Designing a minibinder against terephthalate 1,2-dioxygenase

This site on terephthalate 1,2-dioxygenase, from Pseudomonadota, poses a mixed chemical problem. A helix carrying both charged and nonpolar side chains lies beside strands and loops that offer greasy patches and backbone hydrogen-bonding groups. A binder has to cover the nonpolar surface while leaving the polar groups with suitable partners.

The target sequence is: MSESIFEEINKFNTAYAACIDGDRLEAWPNFFTDHCLYKVTTVENYEAGRPAGLIYANSKGMLSDRISALREANIYESHRYRHLIGMPLIEDGQEVIACETAFFVSRIMRGGEISMFATGKYVDELVRTASGILIKKRVVVCDSISIDTLLAIPL

The starting minibinder, 67 residues long, is: GEVKIMKKTVKVLVEEESKSVKEAVKKVKEQFKKYEITKFIFNTQKNPDDPSGKIIDVLFYIEYEDK

Folding the sequences together gives this model.
């Protein structure tokens, strides 16, 4: 049974969230193309067209490098995320699919405290490959200007 | 011992298969081996003066204290 592009993207984002939230960070870069853009910024900067952001990576290799360094070097208060990812708003495209998808992320500290950590949207360029959907570009646009700039685990 | 804070930026040239960011992170952390590190976080930014995107700024936030 064939799937619609809407179903494929929903499954893809579900797998992406499960990967991060399940602490399978070494697999996270595999959601991206070799030459990609991953950027975390605020809605204020994004709407103003400012290049400033919180995080920037321009290749799968750089994403892998970040995770390796996180595992070996980062020291921070232990926590997990829970992503809830909404349905994508899909725009037309032949080879590159543009879409925007809302999310929110709660943060669960080792001691059990749960807080609303981030809300925002993914502004995406996705590609369909023979093996499934991959991210060419993901701009994570965070709604709050007060988001913690000391991000360790990716959004 | 009083907690001290260091903020610093290191510029790295990133190649596709390079571990340049990881190597920079390791080198910076080694500079603090005499201390008790209580927080060590880094993030990457595109260098604004490099249109190619190959020069990456690695921003560090480090909390530490005497052992």
């Amino acid at each position: 049974m064939s799937e619609s592009i809407f179903e494929e993207i929903n499954k893809f984002n579900t797998a992406y969230a499960a990967c991060i939230d399940g602490d399978r960070l070494e697999a996270w870069p595999n959601f991206f193309t070799d030459h990609c853009l991953y950027k975390v910024t605020t809605v204020e900067n994004y709407e103003a067209g400012r290049p400033a952001g919180l995080i920037y990576a321009n290749s799968k290799g750089m994403l892998s490098d970040r995770i390796s360094a996180l595992r070996e070097a980062n020291i921070y208060e232990s926590h997990r995320y829970r992503h809830l990812i909404g349905m994508p708003l899909i725009e037309d495209g032949q080879e590159v699919i543009a879409c925007e998808t809302a999310f929110f992320v709660s943060r669960i500290m080792r001691g059990g405290e749960i807080s609303m950590f981030a809300t925002g949207k993914y502004v995406d360029e996705l590609v369909r490959t023979a093996s499934g959907i991959l991210i060419k570009k993901r701009v994570v646009v965070c709604d709050s200007i007060s988001i913690d700039t000391l991000l360790a685990i990716p959004l | 011992g009083e907690v001290k804070i260091m903020k610093k930026t290191v510029k790295v040239l990133v190649e596709e298969e390079s571990k340049s960011v990881k190597e920079a992170v390791k080198k910076v952390k080694e500079q603090f081996k005499k201390y008790e590190i209580t927080k060590f976080i880094f993030n990457t930014q595109k260098n604004p003066d490099d249109p190619s995107g190959k020069i990456i700024d690695v921003l560090f936030y480090i909390e530490y204290e005497d052992k």

Every structure and outcome below is a model's prediction, and none has been checked by experiment.

At the start, the binder's first helix lies against target D65 through A73, while its second strand runs from target I75 to target Y56. Each variant is made from, and compared with, the best design so far, called the baseline.

Problem: What do I37H and K39R, both in the binder's second strand, do?

Solution: Predicted affinity decreases, and the baseline stays. Histidine rests against target I75 as isoleucine does, and arginine, like lysine, only grazes the target. Elsewhere, binder K22 loses its hydrogen bonds to target D65 and S68. That loss, or a more polar neighbor for I75, may account for the decline.

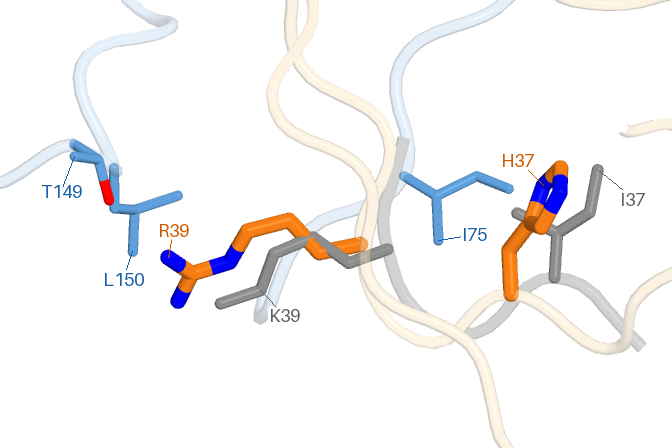
K39R and I37H near target I75, T149 and L150, with old side chains gray, new ones orange and target residues blue. Dashes in these pictures mark polar contacts in a single prediction; the text follows the consensus of the predictions, so the two can differ.

Problem: How does the binder fare with F42Q in the second strand and K46E in the following loop?

Solution: It is a better predicted binder and becomes the baseline. Glutamine keeps the phenylalanine's contact with target A69 but gives up its packing against L70 and N74. Glutamate still lies against target Y56, and the reversed charge adds a salt bridge to target K39. That pairing plausibly helps, though neither edit is tested alone.

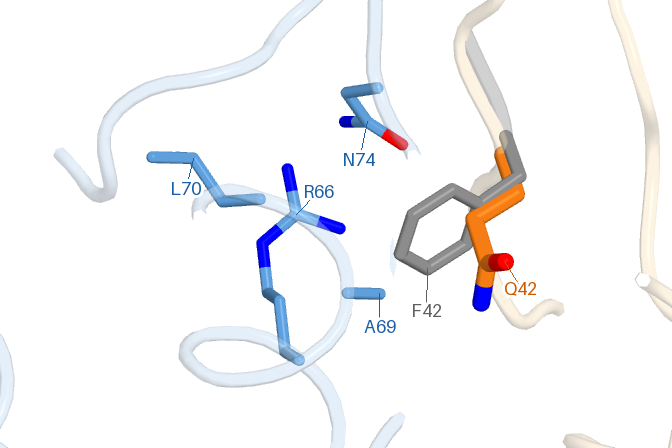
F42Q beside target R66, A69, L70 and N74.

Problem: What follows from L13P in the first strand and Q42Y in the second?

Solution: Predicted binding is weaker, so neither is kept. Tyrosine meets target A69 just as glutamine does, and position 13 has no lasting target contact either way. Proline lacks the backbone NH used in strand pairing and may disturb the sheet, which could explain why binder G53 and I56 let go of target N58 and M62, respectively.

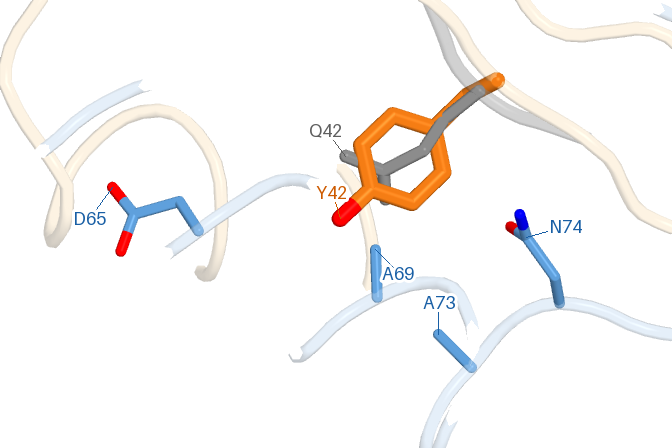
Q42Y among target D65, A69, A73 and N74.

Problem: What about E16W in the first strand with K29G in the helix?

Solution: Predicted affinity is far lower, and the variant is dropped. In the baseline, binder E16 touches target M62, and binder K29 lies against target A73 and hydrogen-bonds to its backbone. The variant cannot be placed reliably, so its contacts are unknown. Tryptophan might crowd the interface, and flexible glycine might loosen the helix.

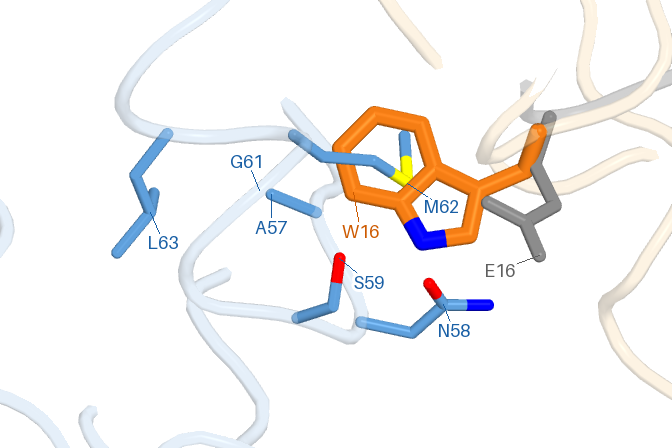
E16W laid onto the earlier pose, near target N58, S59 and M62.

Problem: What happens with leucines in the second strand and the next loop, through Q42L and E46L?

Solution: The variant is a much poorer predicted binder and is set aside. Binder L42 still touches target A69. Binder L46 rests against target P51 and Y56 but cannot form the salt bridge to target K39. The added nonpolar contact appears to be a poor trade for the polar groups removed.

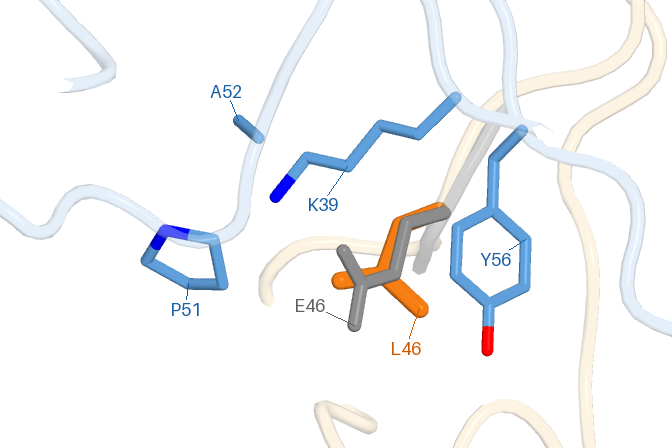
E46L with target K39, P51 and Y56.

Problem: And if E46L is paired with I41K in the second strand?

Solution: Predicted affinity is lower, leaving the baseline in place. Lysine preserves the isoleucine's packing against target Y76 and L150 and adds a hydrogen bond to the L150 backbone. The salt bridge to target K39 again disappears. Its absence from both E46L variants suggests that it matters, although each has another edit.

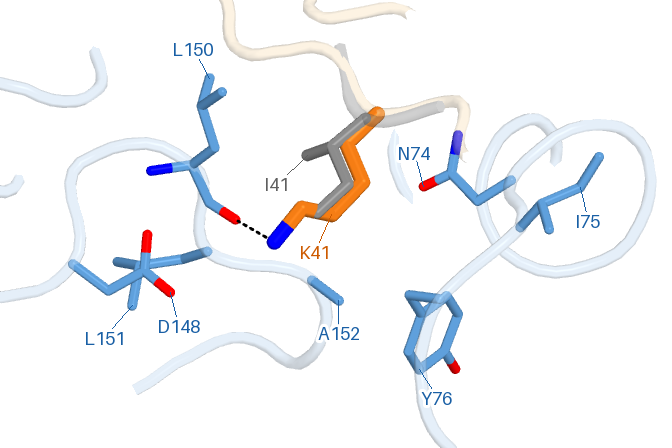
I41K near target N74, Y76 and L150.

Problem: What is the effect of K22L in the helix and I56V in the third strand?

Solution: Predicted affinity increases, and both edits enter the baseline. Binder K22 has no stable target contact by this stage, whereas leucine settles against target D65, S68 and A69, with a hydrogen bond from its backbone to D65. The smaller valine retains contact with target Y56 and M62. Binder V25 also meets target A69, and binder K26 forms a salt bridge with target E72, suggesting a better seated helix.

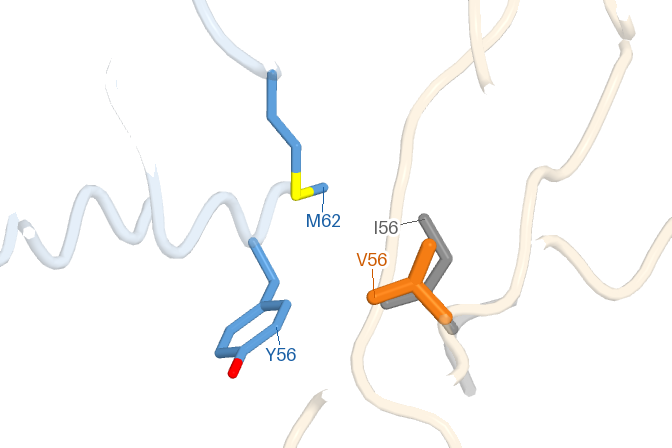
I56V next to target Y56 and M62.

Problem: How do the second-strand neighbors N43W and T44L affect the design?

Solution: Predicted binding is much weaker, and both are discarded. Tryptophan reaches target L54, T149 and L151 but sacrifices the asparagine's hydrogen bond to target R66. Leucine keeps the backbone pairing with target Y56, yet loses the threonine's additional hydrogen bond there and its contact with target M62. Small polar side chains seem to suit this stretch better than nonpolar bulk.

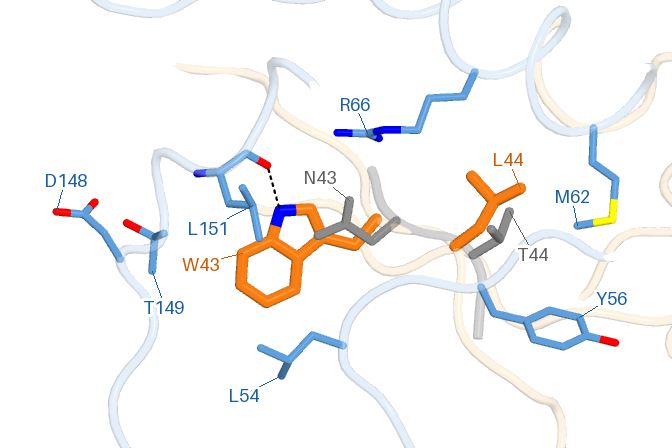
N43W and T44L among target L54, Y56, M62, R66, T149 and L151.

Problem: What comes of Q42Y and Q45M in the same strand?

Solution: This is a poorer predicted binder, so the baseline stands. Methionine packs against target G53 and L54, which glutamine only brushes. Tyrosine touches target A69 but removes the hydrogen bond that binder Q42 now makes to target N74. Losing that polar partner may outweigh the added packing.

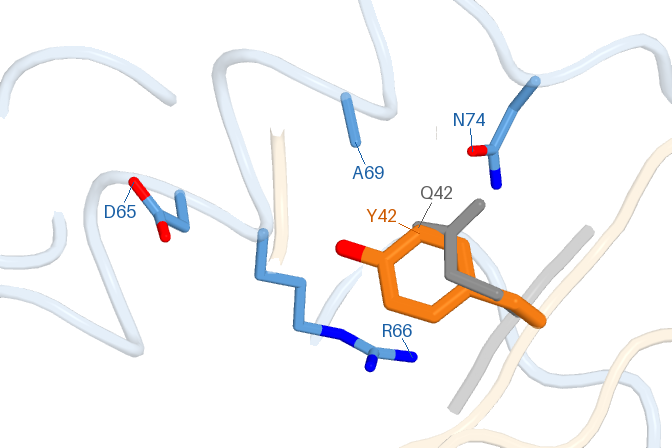
Q42Y beside target D65, R66, A69 and N74.

Problem: What do G53S, in a binder loop, and Y61M, in the third strand, change?

Solution: Predicted affinity decreases sharply, and neither edit stays. Methionine maintains contact with target L150, but serine loses the glycine's backbone hydrogen bond to target N58. The binder shifts, and its L22 leaves target D65. Glycine may allow a loop shape that serine resists, though Y61M could also contribute.

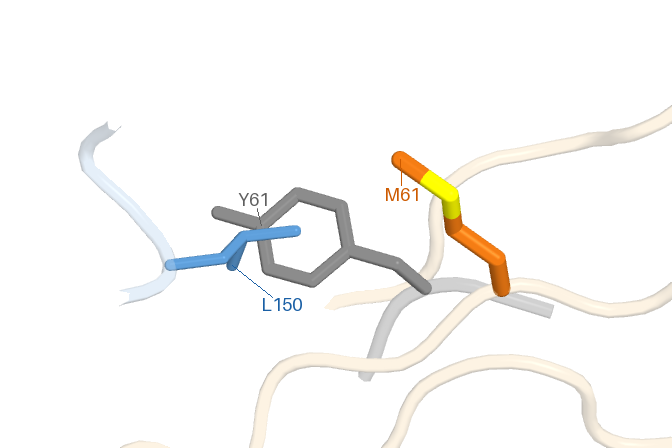
Y61M by target L150, with the old binder laid onto the new pose.

Problem: How do the helix edits L22T and K29W compare with the baseline?

Solution: Predicted affinity is about the same, and the baseline is retained. Threonine exchanges the leucine's packing for a hydrogen bond to target D65. Tryptophan covers target A73 and I75 but lacks the lysine's hydrogen bond to the A73 backbone, and the salt bridge to target E72 goes too. Gains and losses may roughly cancel.

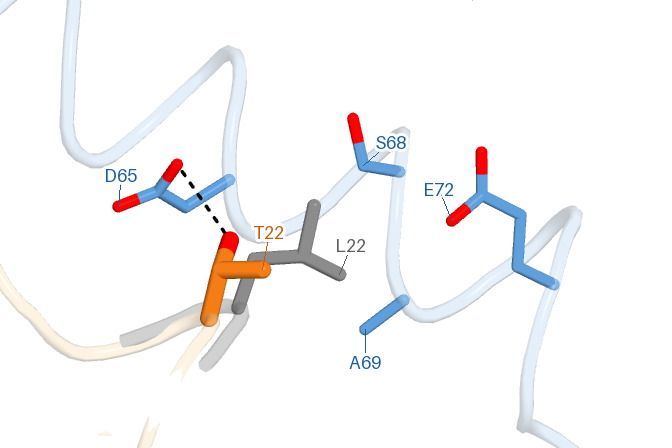
L22T facing target D65, S68, A69 and E72.

Problem: What happens when the second strand takes K39Y and T44Q?

Solution: Predicted binding is far weaker, and the pair is rejected. The pose moves, and neither new residue holds a steady contact. Binder position 39 leaves target L150, while position 44 loses target M62 and even its backbone pairing with target Y56. As with T44L, a longer side chain may fit poorly in the threonine's place.

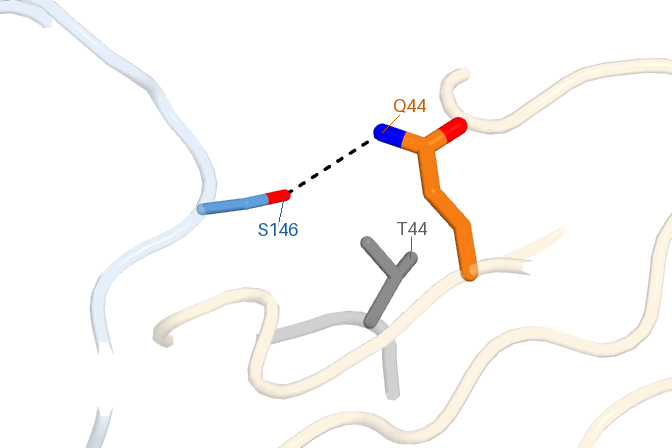
T44Q and target S146, with the old binder laid onto the new pose.

Problem: What results from K19E, in the loop before the helix, and F40K, in the second strand?

Solution: The design is a far poorer predicted binder and goes no further. In the baseline, the backbone of binder K19 hydrogen-bonds to target D65, and binder F40 covers target A73 and I75. No dependable pose emerges for the variant, so explanations are tentative: glutamate may repel D65, and lysine brings charge to a nonpolar patch.

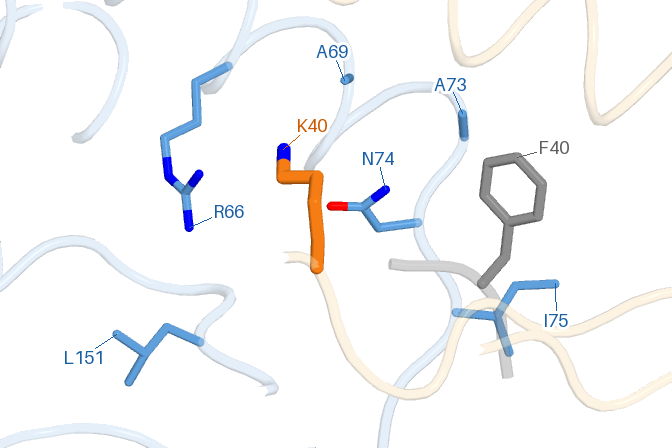
F40K laid onto the earlier pose, near target A73, N74 and I75.

Problem: What about K19N in that loop with T38F in the second strand?

Solution: Predicted affinity is much lower, and the baseline holds. Asparagine only skims target D65, without the backbone hydrogen bond, and phenylalanine engages target I75 no more than threonine does. Binder K26 loses target E72, and binder K39 and Y61 lose target L150. The small changes at the edited positions do not readily explain so large a drop.

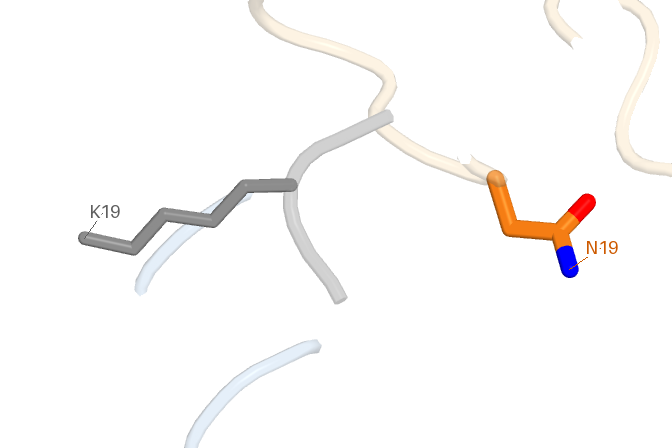
K19N, with the old binder laid onto the new pose and no target residue close enough to draw.

Problem: Where do L22I in the helix and Y61V in the third strand leave the design?

Solution: Predicted binding is essentially unchanged, and the edits are not adopted. Isoleucine reproduces the leucine's contacts with target D65, S68 and A69, and valine still reaches target L150. Both positions appear to tolerate these branched nonpolar replacements.

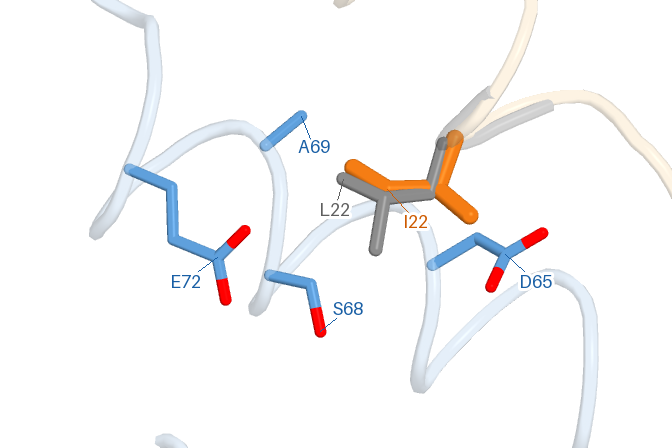
L22I alongside target D65, S68, A69 and E72.

Problem: What do the adjacent helix edits V21D and L22Y do?

Solution: Predicted affinity decreases greatly, so both are left behind. Aspartate puts a negative charge close to target D65, and tyrosine makes only glancing contact where leucine fits closely. Both positions lose their backbone hydrogen bonds to D65, and binder V25 and K26 lose target A69 and E72. Repulsion and bulk may together unseat the helix.

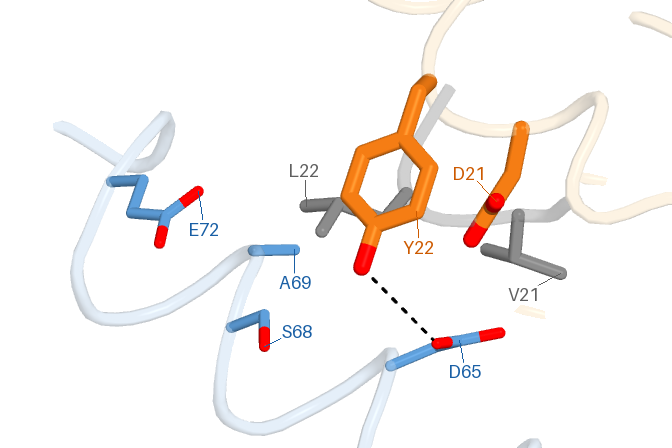
L22Y and V21D near target D65, S68, A69 and E72.

Problem: How does the binder respond to E16Y in the first strand and I41S in the second?

Solution: Predicted affinity is higher, and this variant becomes the baseline. Tyrosine makes no lasting contact, giving up the glutamate's hydrogen bond to target S59 and packing against M62. Serine abandons target Y76 and L150 and merely brushes N74, while binder Y61 moves from target L150 to T149. These contacts do not explain the improvement.

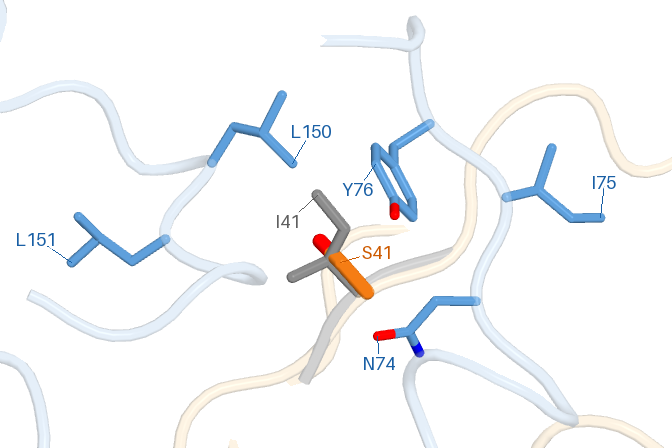
I41S near target N74, Y76 and L150.

The best design overall carries E16Y, K22L, I41S, F42Q, K46E and I56V. Its predicted binding is far stronger than that of the starting design, and its interface is modelled with confidence.

Its sequence is: GEVKIMKKTVKVLVEYESKSVLEAVKKVKEQFKKYEITKFSQNTQENPDDPSGKIVDVLFYIEYEDK

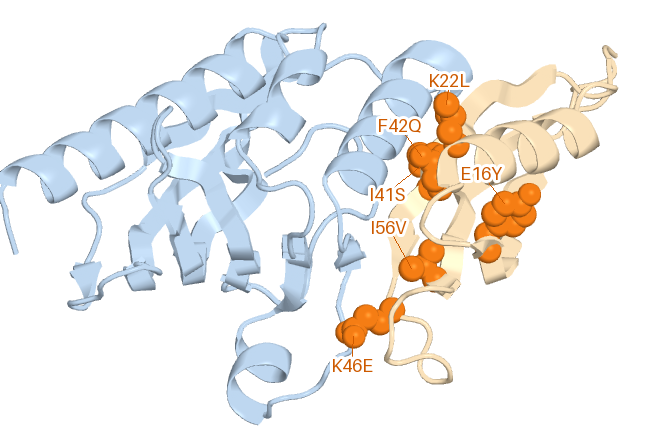
The whole final complex, with the target pale blue, the binder pale orange and side chains that differ from the start as orange spheres.

Because the edits come in pairs, the lessons for single positions are inferences. The predictions favor a second strand anchored by backbone pairing, from binder F40 to target I75 and from binder T44 to target Y56. They favor a nonpolar ring at binder position 40 and modest polar side chains after it: Q42 for target N74, N43 for target R66, and T44 for the target Y56 backbone. Further along the binder, they favor an acid at 46 facing target K39, glycine at 53, and a compact nonpolar residue at 56 against target Y56 and M62.

On the binder helix, the predictions favor uncharged V21 beside target D65, leucine or isoleucine at 22, V25 against target A69 and a positive K26 opposite target E72. They disfavor combinations that put acids near target D65, charge at binder position 40, bulk at 43 and 44, proline in the first strand or glycine in the helix. Extra nonpolar contact is no assurance of stronger predicted binding here, especially when it displaces a hydrogen bond or salt bridge.